Editing a nanobody against a DUF5615 domain-containing protein

Target, a DUF5615 domain-containing protein from Hyphomicrobiales: MNLDFLIDECLHRRLVDLAAARGHLAEHVVRLGLAGTPDGLIAGAAVGRGAVLVTNNRRDFRRIYARLPRHPGLAVIVPNGPLALQARLFEGLMIHLEDHAPADCLVEIDAAGAVTLEPWSAARSD

Starting binder, a nanobody (VHH) numbered sequentially along its chain: QVQLQESGGGLVQAGGSLRLSCAASGSLSSMIFAGWYRQAPGKQREFVAISNDEESGAAGSVKGRFTISRDNAKNTVYLQMNSLEPEDTAVYYCNVPYEGVQYWGQGTQVTVSA

The predicted pose of the binder on its target:
């Protein structure tokens, strides 16, 4: 499937090129003029775009996305690292999401490349 | 379901001001996010401003000149545009993502003359 990604400031701009190479849309928050913008507004930009937000800041964005009844997905690259690591993990993330829709899910990829995908549905459906 | 209607566009001289409005109607319980985008002829639609229930922000090119605000009781979003420049000439669209769908208005033309 064709996906759309918004890549957070903490991750390298070159990840946009990796998404494009797989036929996806992507943009980096700095390119949109959103550098230094509060995380709640970054989430708003991702949701307004219909894009999966890609970040390594799990805690702050988990809290923000928990308030949203519906969203395109939150994807977390768990380890910090240089471009080479980010690229490898983002590739593995995209491969998984091409077969598993990220909407309304928290998606994480760890240093070993293992992907988890967890729905937010329990808190909303109460 | 949700309908968005922009208004307030028009012709203005450089240095002038306009206030755009976007009225949302239909089955809305709350707007968490609301935003403004614009599209000039021959260009891609670009981000202008975004708000949530606590804060707002604008693209770097319009920061300090444009301010988004909202009146949740009226389900209305505003864009105050000051110190307008010819480069601000575009069709302006409001966007309200709601329940997994991105709703867009029809757009309102803003033309800034030198």
């Amino acid at each position: 499937m064709n996906l759309d990604f918004l890549i957070d400031e903490c991750l390298h701009r070159r990840l946009v090129d990796l998404a494009a190479a797989r036929g996806h849309l992507a943009e980096h928050v700095v390119r949109l003029g959103l550098a230094g913008t509060p995380d709640g507004l970054i989430a708003g930009a991702a949701v307004g775009r219909g894009a999966v937000l890609v970040t390594n800041n799990r805690r702050d964005f988990r809290r923000i996305y928990a308030r949203l009844p519906r969203h395109p997905g939150l994807a977390v690259i768990v380890p910090n690292g240089p471009l080479a690591l980010q690229a490898r993990l983002f590739e593995g993330l995209m491969i998984h999401l091409e077969d598993h829709a990220p909407a309304d899910c928290l998606v994480e990829i760890d240093a070993a490349g293992a992907v988890t995908l967890e729905p937010w549905s329990a808190a909303r459906s109460d | 379901q949700v309908q968005l209607q922009e208004s307030g566009g028009g012709l203005v001289q450089a240095g002038g001001s306009l206030r755009l409005s976007c009225a949302a109607s239909g089955s809305l319980s709350s707007m968490i996010f609301a935003g403004w985008y614009r599209q000039a002829p021959g260009k891609q639609r670009e981000f202008v401003a975004i708000s949530n229930d606590e804060e707002s922000g604008a693209a770097g090119s319009v920061k300090g000149r444009f301010t988004i605000s909202r009146d949740n009781a009226k389900n209305t979003v505003y864009l105050q545009m000051n110190s307008l420049e010819p480069e601000d000439t575009a069709v302006y669209y409001c966007n309200v993502p709601y329940e997994g769908v991105q709703y867009w208005g029809q757009g309102t033309q803003v033309t800034v003359s030198a």

Every structure and binding effect described here is a computer prediction, not a measurement.

1. Carrying F to I at position 33, the binder is predicted to bind far more weakly than its parent, the starting design. Its F33, in CDR1, rests against A43, G44 and V47 of a target helix and L68 of a target loop. With isoleucine, the binder has no reliable placement on the target. A short, branched side chain probably cannot cover this patch as a flat ring does, so F33 stays.

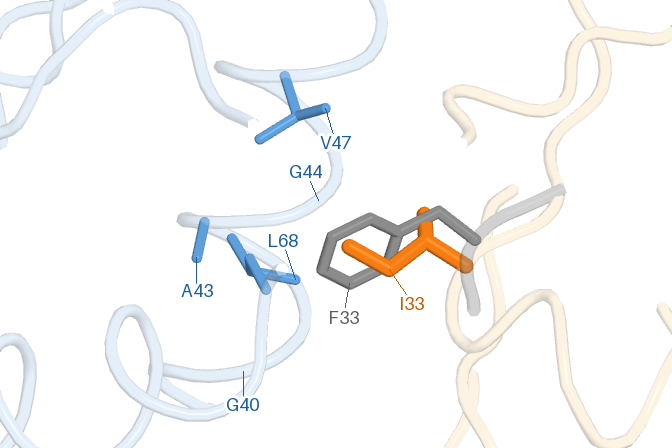
F to I at binder position 33 near target G40, A43, G44, V47 and L68, with the old side chain gray, the new one orange and the target's residues blue. Each close-up shows one of several predicted models, with close polar atoms joined by dashes; some don't hold up in repeat predictions, and the text doesn't count them.

2. If we introduce N to D at position 95, we see much looser predicted binding. The binder's N95, in CDR3, only grazes the target's G48, yet the aspartate variant cannot be docked with confidence. Aspartate keeps the shape but adds a charge and gives up a hydrogen-bond donor, which may be costly in a sheltered spot. The parent stands.

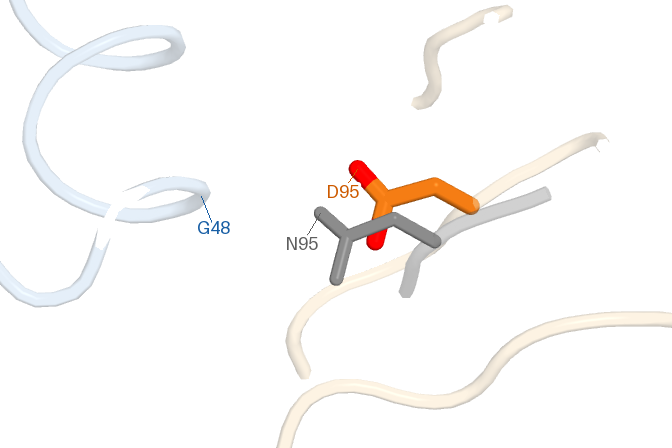
N to D at binder position 95, beside target G48.

3. Next comes F to G at position 33, and its computed binding is far weaker than the parent's. Glycine removes the whole side chain that meets the target's A43, G44, V47 and L68, and no dependable complex emerges. The ring appears to be an anchor, and we keep it.

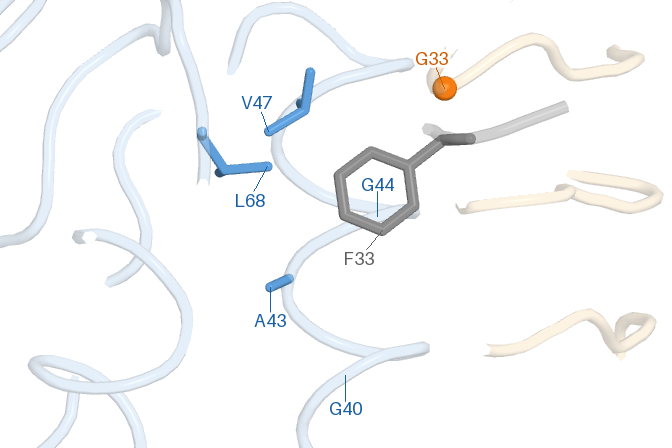
F to G at binder position 33, with target G40, A43, G44, V47 and L68.

4. For I to Q at position 50, the prediction is a binder much looser than the parent. The binder's I50, in CDR2, lies against L41 and G44 of the target helix, while the glutamine variant finds no clear binding position. A polar amide is probably a poor partner for this nonpolar surface. I50 is retained.

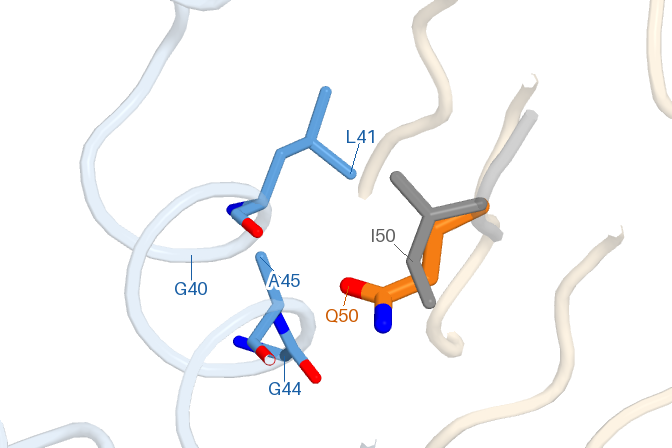
I to Q at binder position 50, with target G40, L41, G44 and A45.

5. Carrying G to D at position 57, the binder is improved in predicted binding. Glycine at this CDR2 position merely brushes the target's L41. Aspartate sits against the target's loop residue T37 and hydrogen-bonds to it. A short polar side chain suits a threonine neighbor, and the new bond plausibly explains the gain. This candidate becomes the parent.

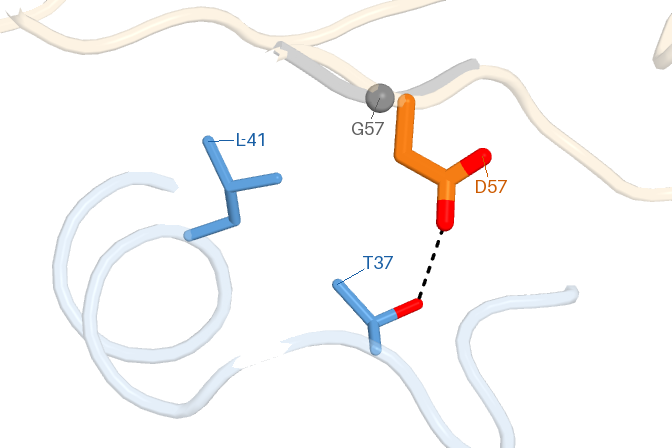
G to D at binder position 57, near target T37 and L41.

6. If we introduce G to W at position 100, modelled binding becomes far looser. The binder's G100, in CDR3, makes only glancing contact with the target's R70, and with tryptophan the placement becomes uncertain. The large ring may lack room, or the loop may need a backbone shape that glycine adopts most easily. We discard the edit.

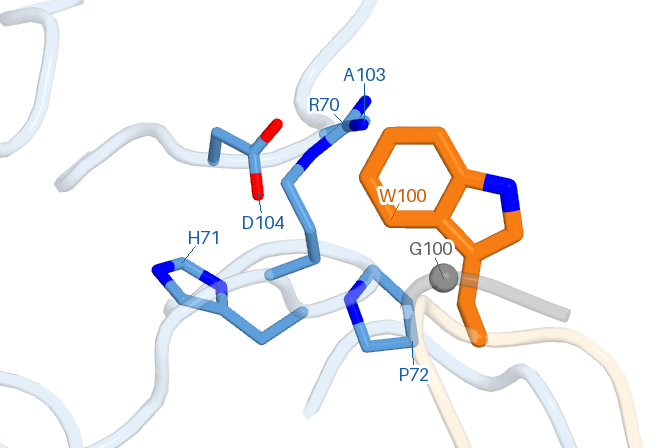
G to W at binder position 100, with target R70, H71, P72, A103 and D104.

7. Now we assess N to S at position 95, whose predicted binding is much weaker than the parent's. In this parent, the binder's N95 rests on the target's G48. Serine is shorter, and no trustworthy complex results. Since both a charged look-alike and a smaller neutral residue fare badly, the amide itself seems to matter at this stage, and it stays.

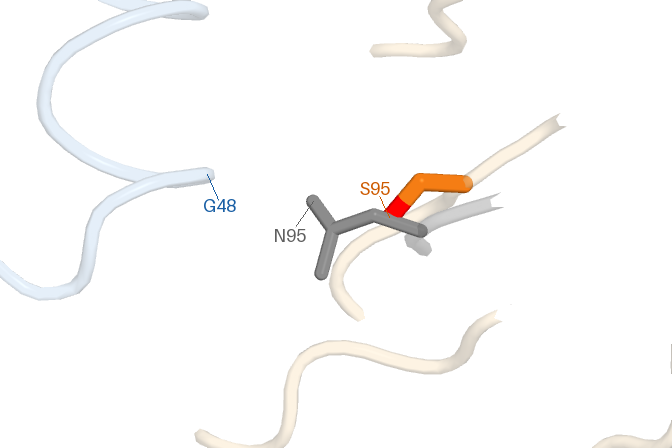
N to S at binder position 95, beside target G48.

8. With G to F at position 100, the binder is expected to be far looser than the parent. The faint contact with the target's R70 gives way to a complex that cannot be modelled reliably. Phenylalanine thus repeats the tryptophan result, consistent with either crowding or a need for backbone freedom. G100 remains.

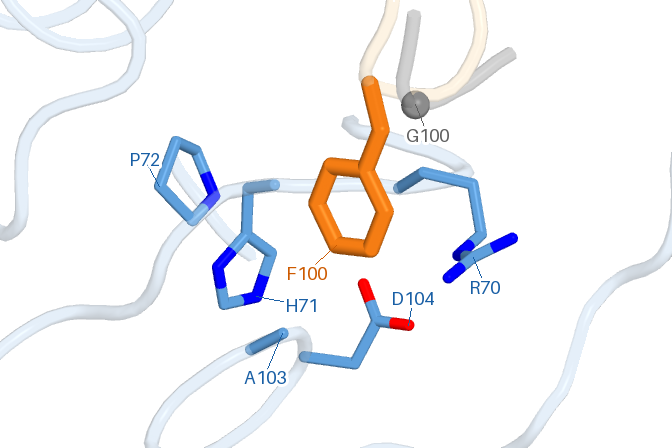
G to F at binder position 100, with target R70, H71, P72, A103 and D104.

9. Carrying D to S at position 53, the binder is predicted to bind better than the parent. The binder's D53, in CDR2, forms a salt bridge with the target's R67, whereas serine has no lasting target contact. Elsewhere, the binder's I32 gains contact with the target's P69. These changes do not clearly explain the gain, but they show that a salt bridge can be dispensable. S53 is carried forward.

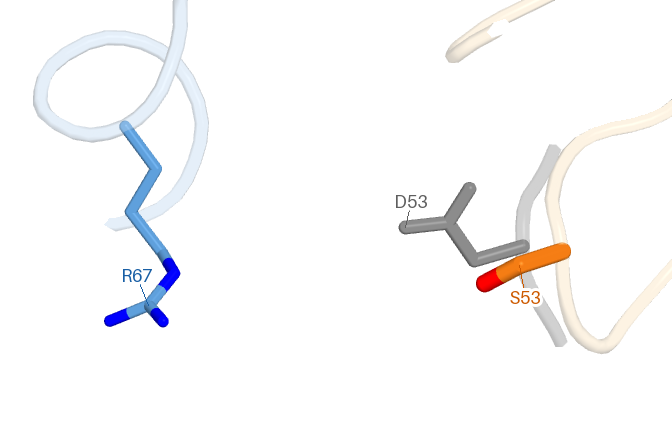
D to S at binder position 53, near target R67.

10. If we introduce V to E at position 101, we see looser computed binding. Neither valine nor glutamate at this CDR3 position touches the target consistently, so the contacts do not explain the loss. An indirect effect on the loop's shape or charge is possible. The parent keeps V101.

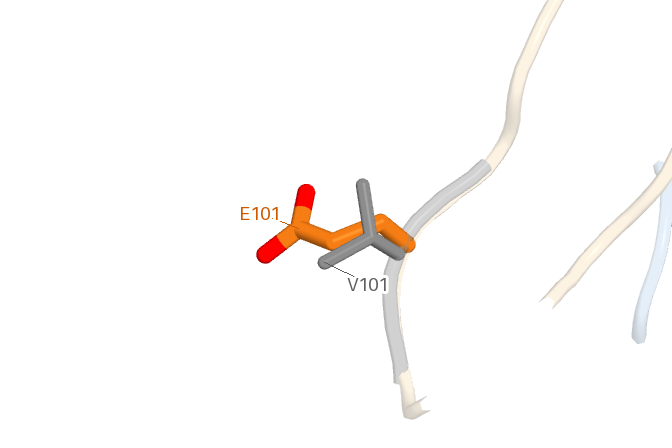
V to E at binder position 101, with no target residue close enough to be drawn.

11. The next candidate has N to E at position 52, and its predicted binding is weaker than the parent's. The binder's N52, in CDR2, leans on the target's L41, but glutamate only skims G40 and L41. The binder's P97 and Q102 also lose contact with the target's G48 and G50, respectively. A longer, charged side chain may fit poorly here and shift the binder, so N52 stays.

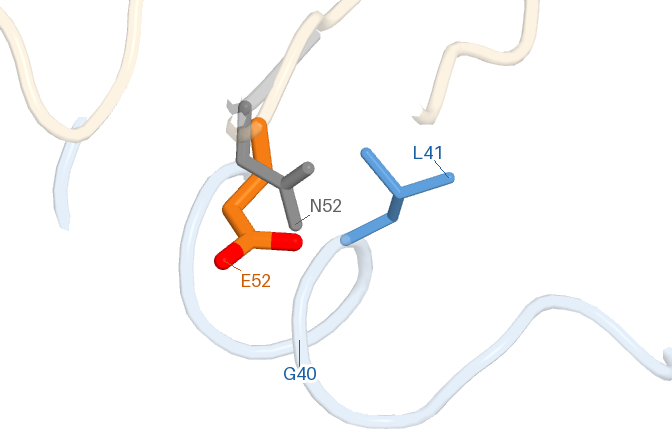
N to E at binder position 52, near target G40 and L41.

12. For S to F at position 51, the prediction is much looser binding than the parent's. The binder's S51 lightly touches the target's L41, and the phenylalanine variant has no convincing docked arrangement. Although a ring could in principle suit a leucine neighbor, its bulk may disturb CDR2 between I50 and N52, both of which contact that leucine. We keep serine.

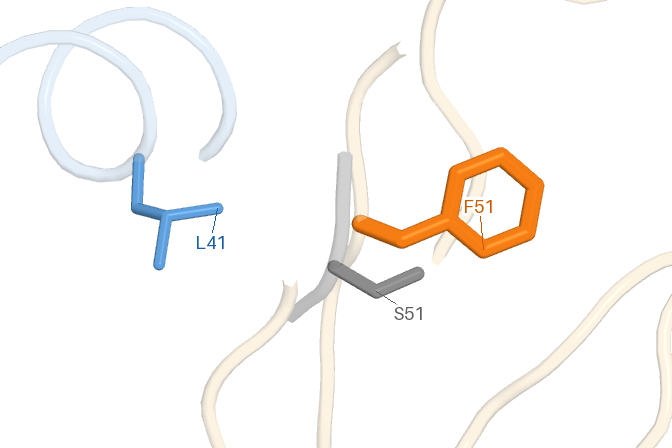
S to F at binder position 51, beside target L41.

13. Carrying F to L at position 33, the binder is greatly impaired in predicted binding. Leucine is hydrophobic, yet the complex again becomes uncertain without the ring over the target's A43, G44, V47 and L68. Together with isoleucine and glycine, this suggests that the patch needs size and flatness as well as nonpolar character. The parent is unchanged.

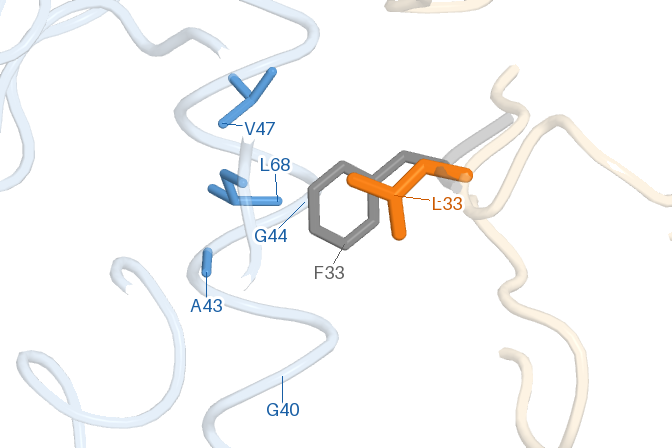
F to L at binder position 33, with target G40, A43, G44, V47 and L68.

14. If we introduce F to W at position 33, we see tighter predicted binding. Tryptophan keeps the contacts with the target's A43, G44, V47 and L68 and adds a hydrogen bond to the backbone of its G40, although the binder's I32 loses contact with target P69. Glycines leave a helix surface open, which probably lets a broad ring lie close and offer its NH to the backbone. This candidate becomes the parent.

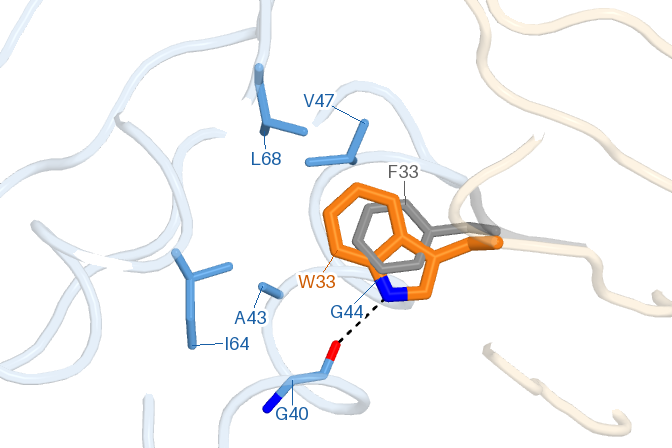
F to W at binder position 33, with target G40, A43, G44, V47, I64 and L68.

15. Here we assess D to R at position 57 together with A to L at position 59, and computed binding is far weaker than the parent's. The binder's D57 by now touches the target's L34 as well as bonding to T37. Arginine keeps the T37 contact and bond but trades L34 for P38 and L41. In CDR2, leucine firms up alanine's faint contact with the target's L32, while the binder's K63 loses its hydrogen bond to the backbone of target G33. Added contact evidently need not help. We cannot assign the loss to either edit, and we keep neither.

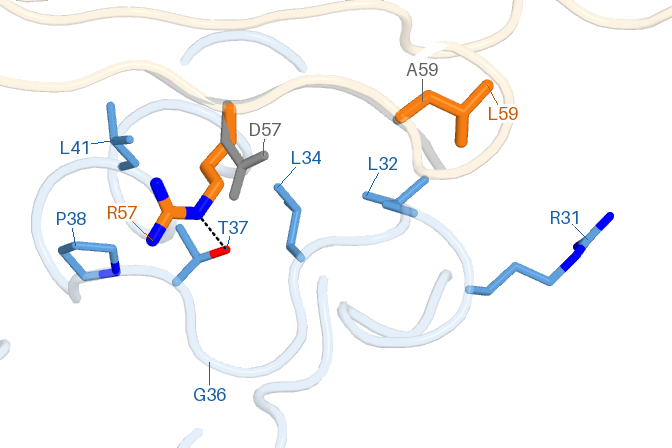
D to R at binder position 57 and A to L at position 59, with target L32, L34, T37, P38 and L41.

16. With I to M at position 50 and D to N at position 57, the binder is expected to be much looser than the parent. In the parent, the binder's I50 meets target L41 and G44, and its D57 meets target L34 and T37. The candidate cannot be placed with confidence. Methionine is more flexible than isoleucine and asparagine lacks aspartate's charge, so either or both could be responsible. Both edits are dropped.

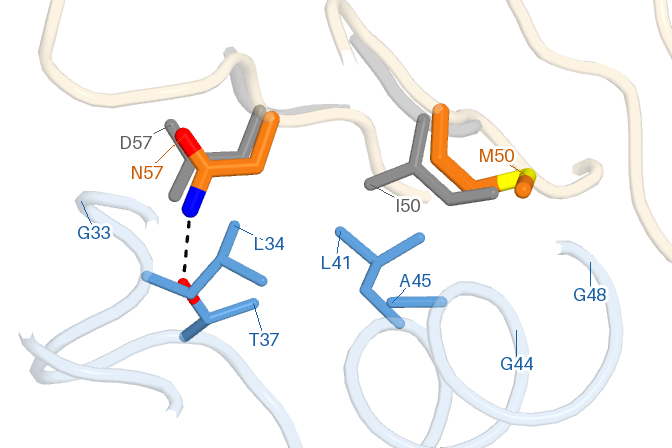
I to M at binder position 50 and D to N at position 57, with target L34, T37, L41 and G44.

17. Carrying D to Y at position 57 and G to S at position 100, the binder is severely impaired in predicted binding, and its position on the target is unresolved. Tyrosine puts a bulky ring where aspartate bonds to the target's T37, and serine restricts the CDR3 backbone near the target's R70. Either could hurt, so this pair does not tell us whether position 100 tolerates a small side chain. The parent stands.

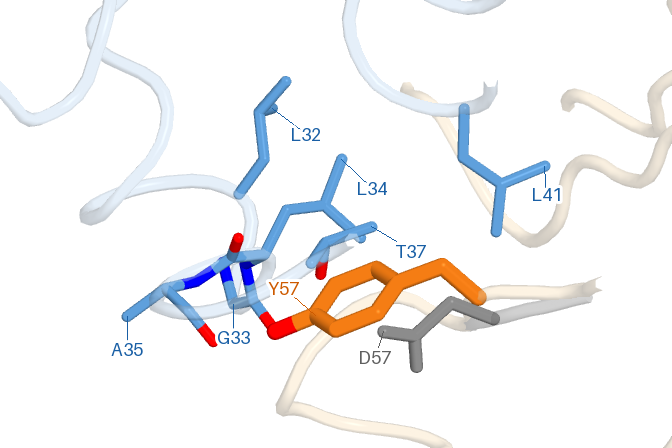
D to Y at binder position 57, laid onto the earlier design's pose, with target L32, G33, L34, A35, T37 and L41.

18. If we introduce P to Y at position 97 and E to Q at position 99, both in CDR3, we see tighter modelled binding. Proline touches the target's V47 and G48, whereas tyrosine spans V47 and L68 and hydrogen-bonds to the backbone of R70. Glutamate grazes the target's P69 and R70, and glutamine only P69. Elsewhere, the binder's Y37 and Q102 settle against target G48 and V47, respectively. Its N95 loses both contact and a backbone hydrogen bond with target G48, and its F47 leaves target L32. The tyrosine contacts offer a plausible explanation, but neither edit is tested alone. Both are carried forward.

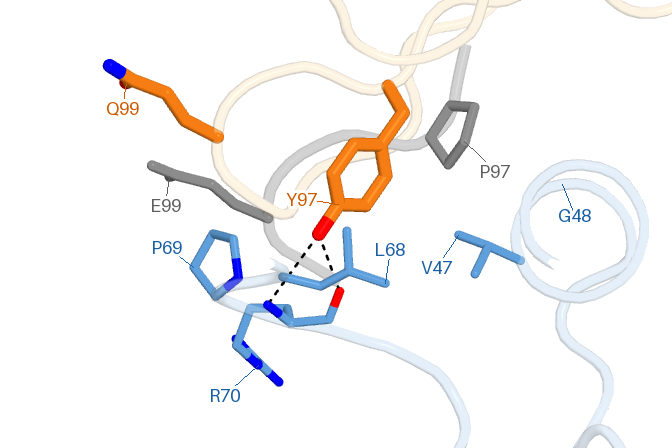
P to Y at binder position 97 and E to Q at position 99, with target V47, G48, L68, P69 and R70.

Candidate 18 is the best design overall, with a confidently modelled interface and far stronger predicted binding than the start. It carries F to W at position 33, D to S at 53, G to D at 57, P to Y at 97 and E to Q at 99.

Final binder: QVQLQESGGGLVQAGGSLRLSCAASGSLSSMIWAGWYRQAPGKQREFVAISNSEESDAAGSVKGRFTISRDNAKNTVYLQMNSLEPEDTAVYYCNVYYQGVQYWGQGTQVTVSA

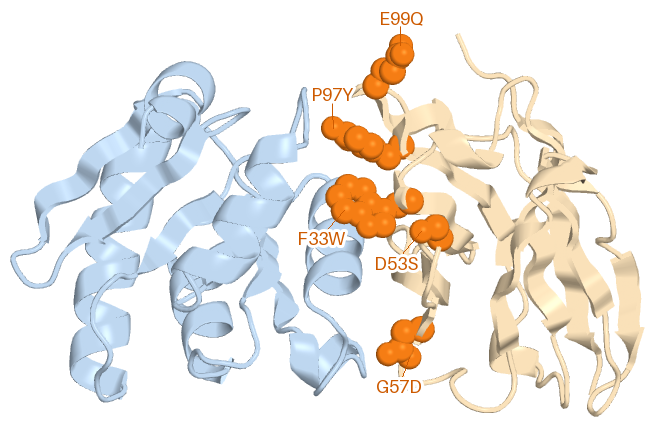
The whole final complex, with the target pale blue, the binder pale orange and the side chains that differ from the start as orange spheres.

What does this target want from a binder? The predictions favor close, largely nonpolar coverage of its helix from G40 to G48, with hydrogen bonds around it. Binder position 33 needs a broad aromatic ring, preferably tryptophan, which also bonds to the target backbone. Binder I50 supplies a branched nonpolar side chain against target L41 and G44, while the neutral N52 and the outlying E55 also contact L41. In CDR3, Y97, favored in combination with Q99, reaches from the helix to the neighboring target loop, and Q102 bonds to the backbone of target V47.

On the other flank, the predictions favor a short acidic side chain at binder position 57, bonded to target T37. The binder's framework contributes too: Y37 rests on target G48, F47 rests on target L34, and G60 and K63 bond to the backbone of target L32 and G33, respectively. At binder position 53, serine is preferred to aspartate despite the lost salt bridge.

The predictions disfavor, in the binder, isoleucine, leucine or glycine at position 33, glutamine at 50, bulky rings at 51 and 100, and glutamate at 52 or 101. They also disfavor aspartate or serine at 95, though both are tested only before N95 loses its target contact. Above all, they favor treating faint contacts with care, since a residue that hardly meets the target is not necessarily free to change.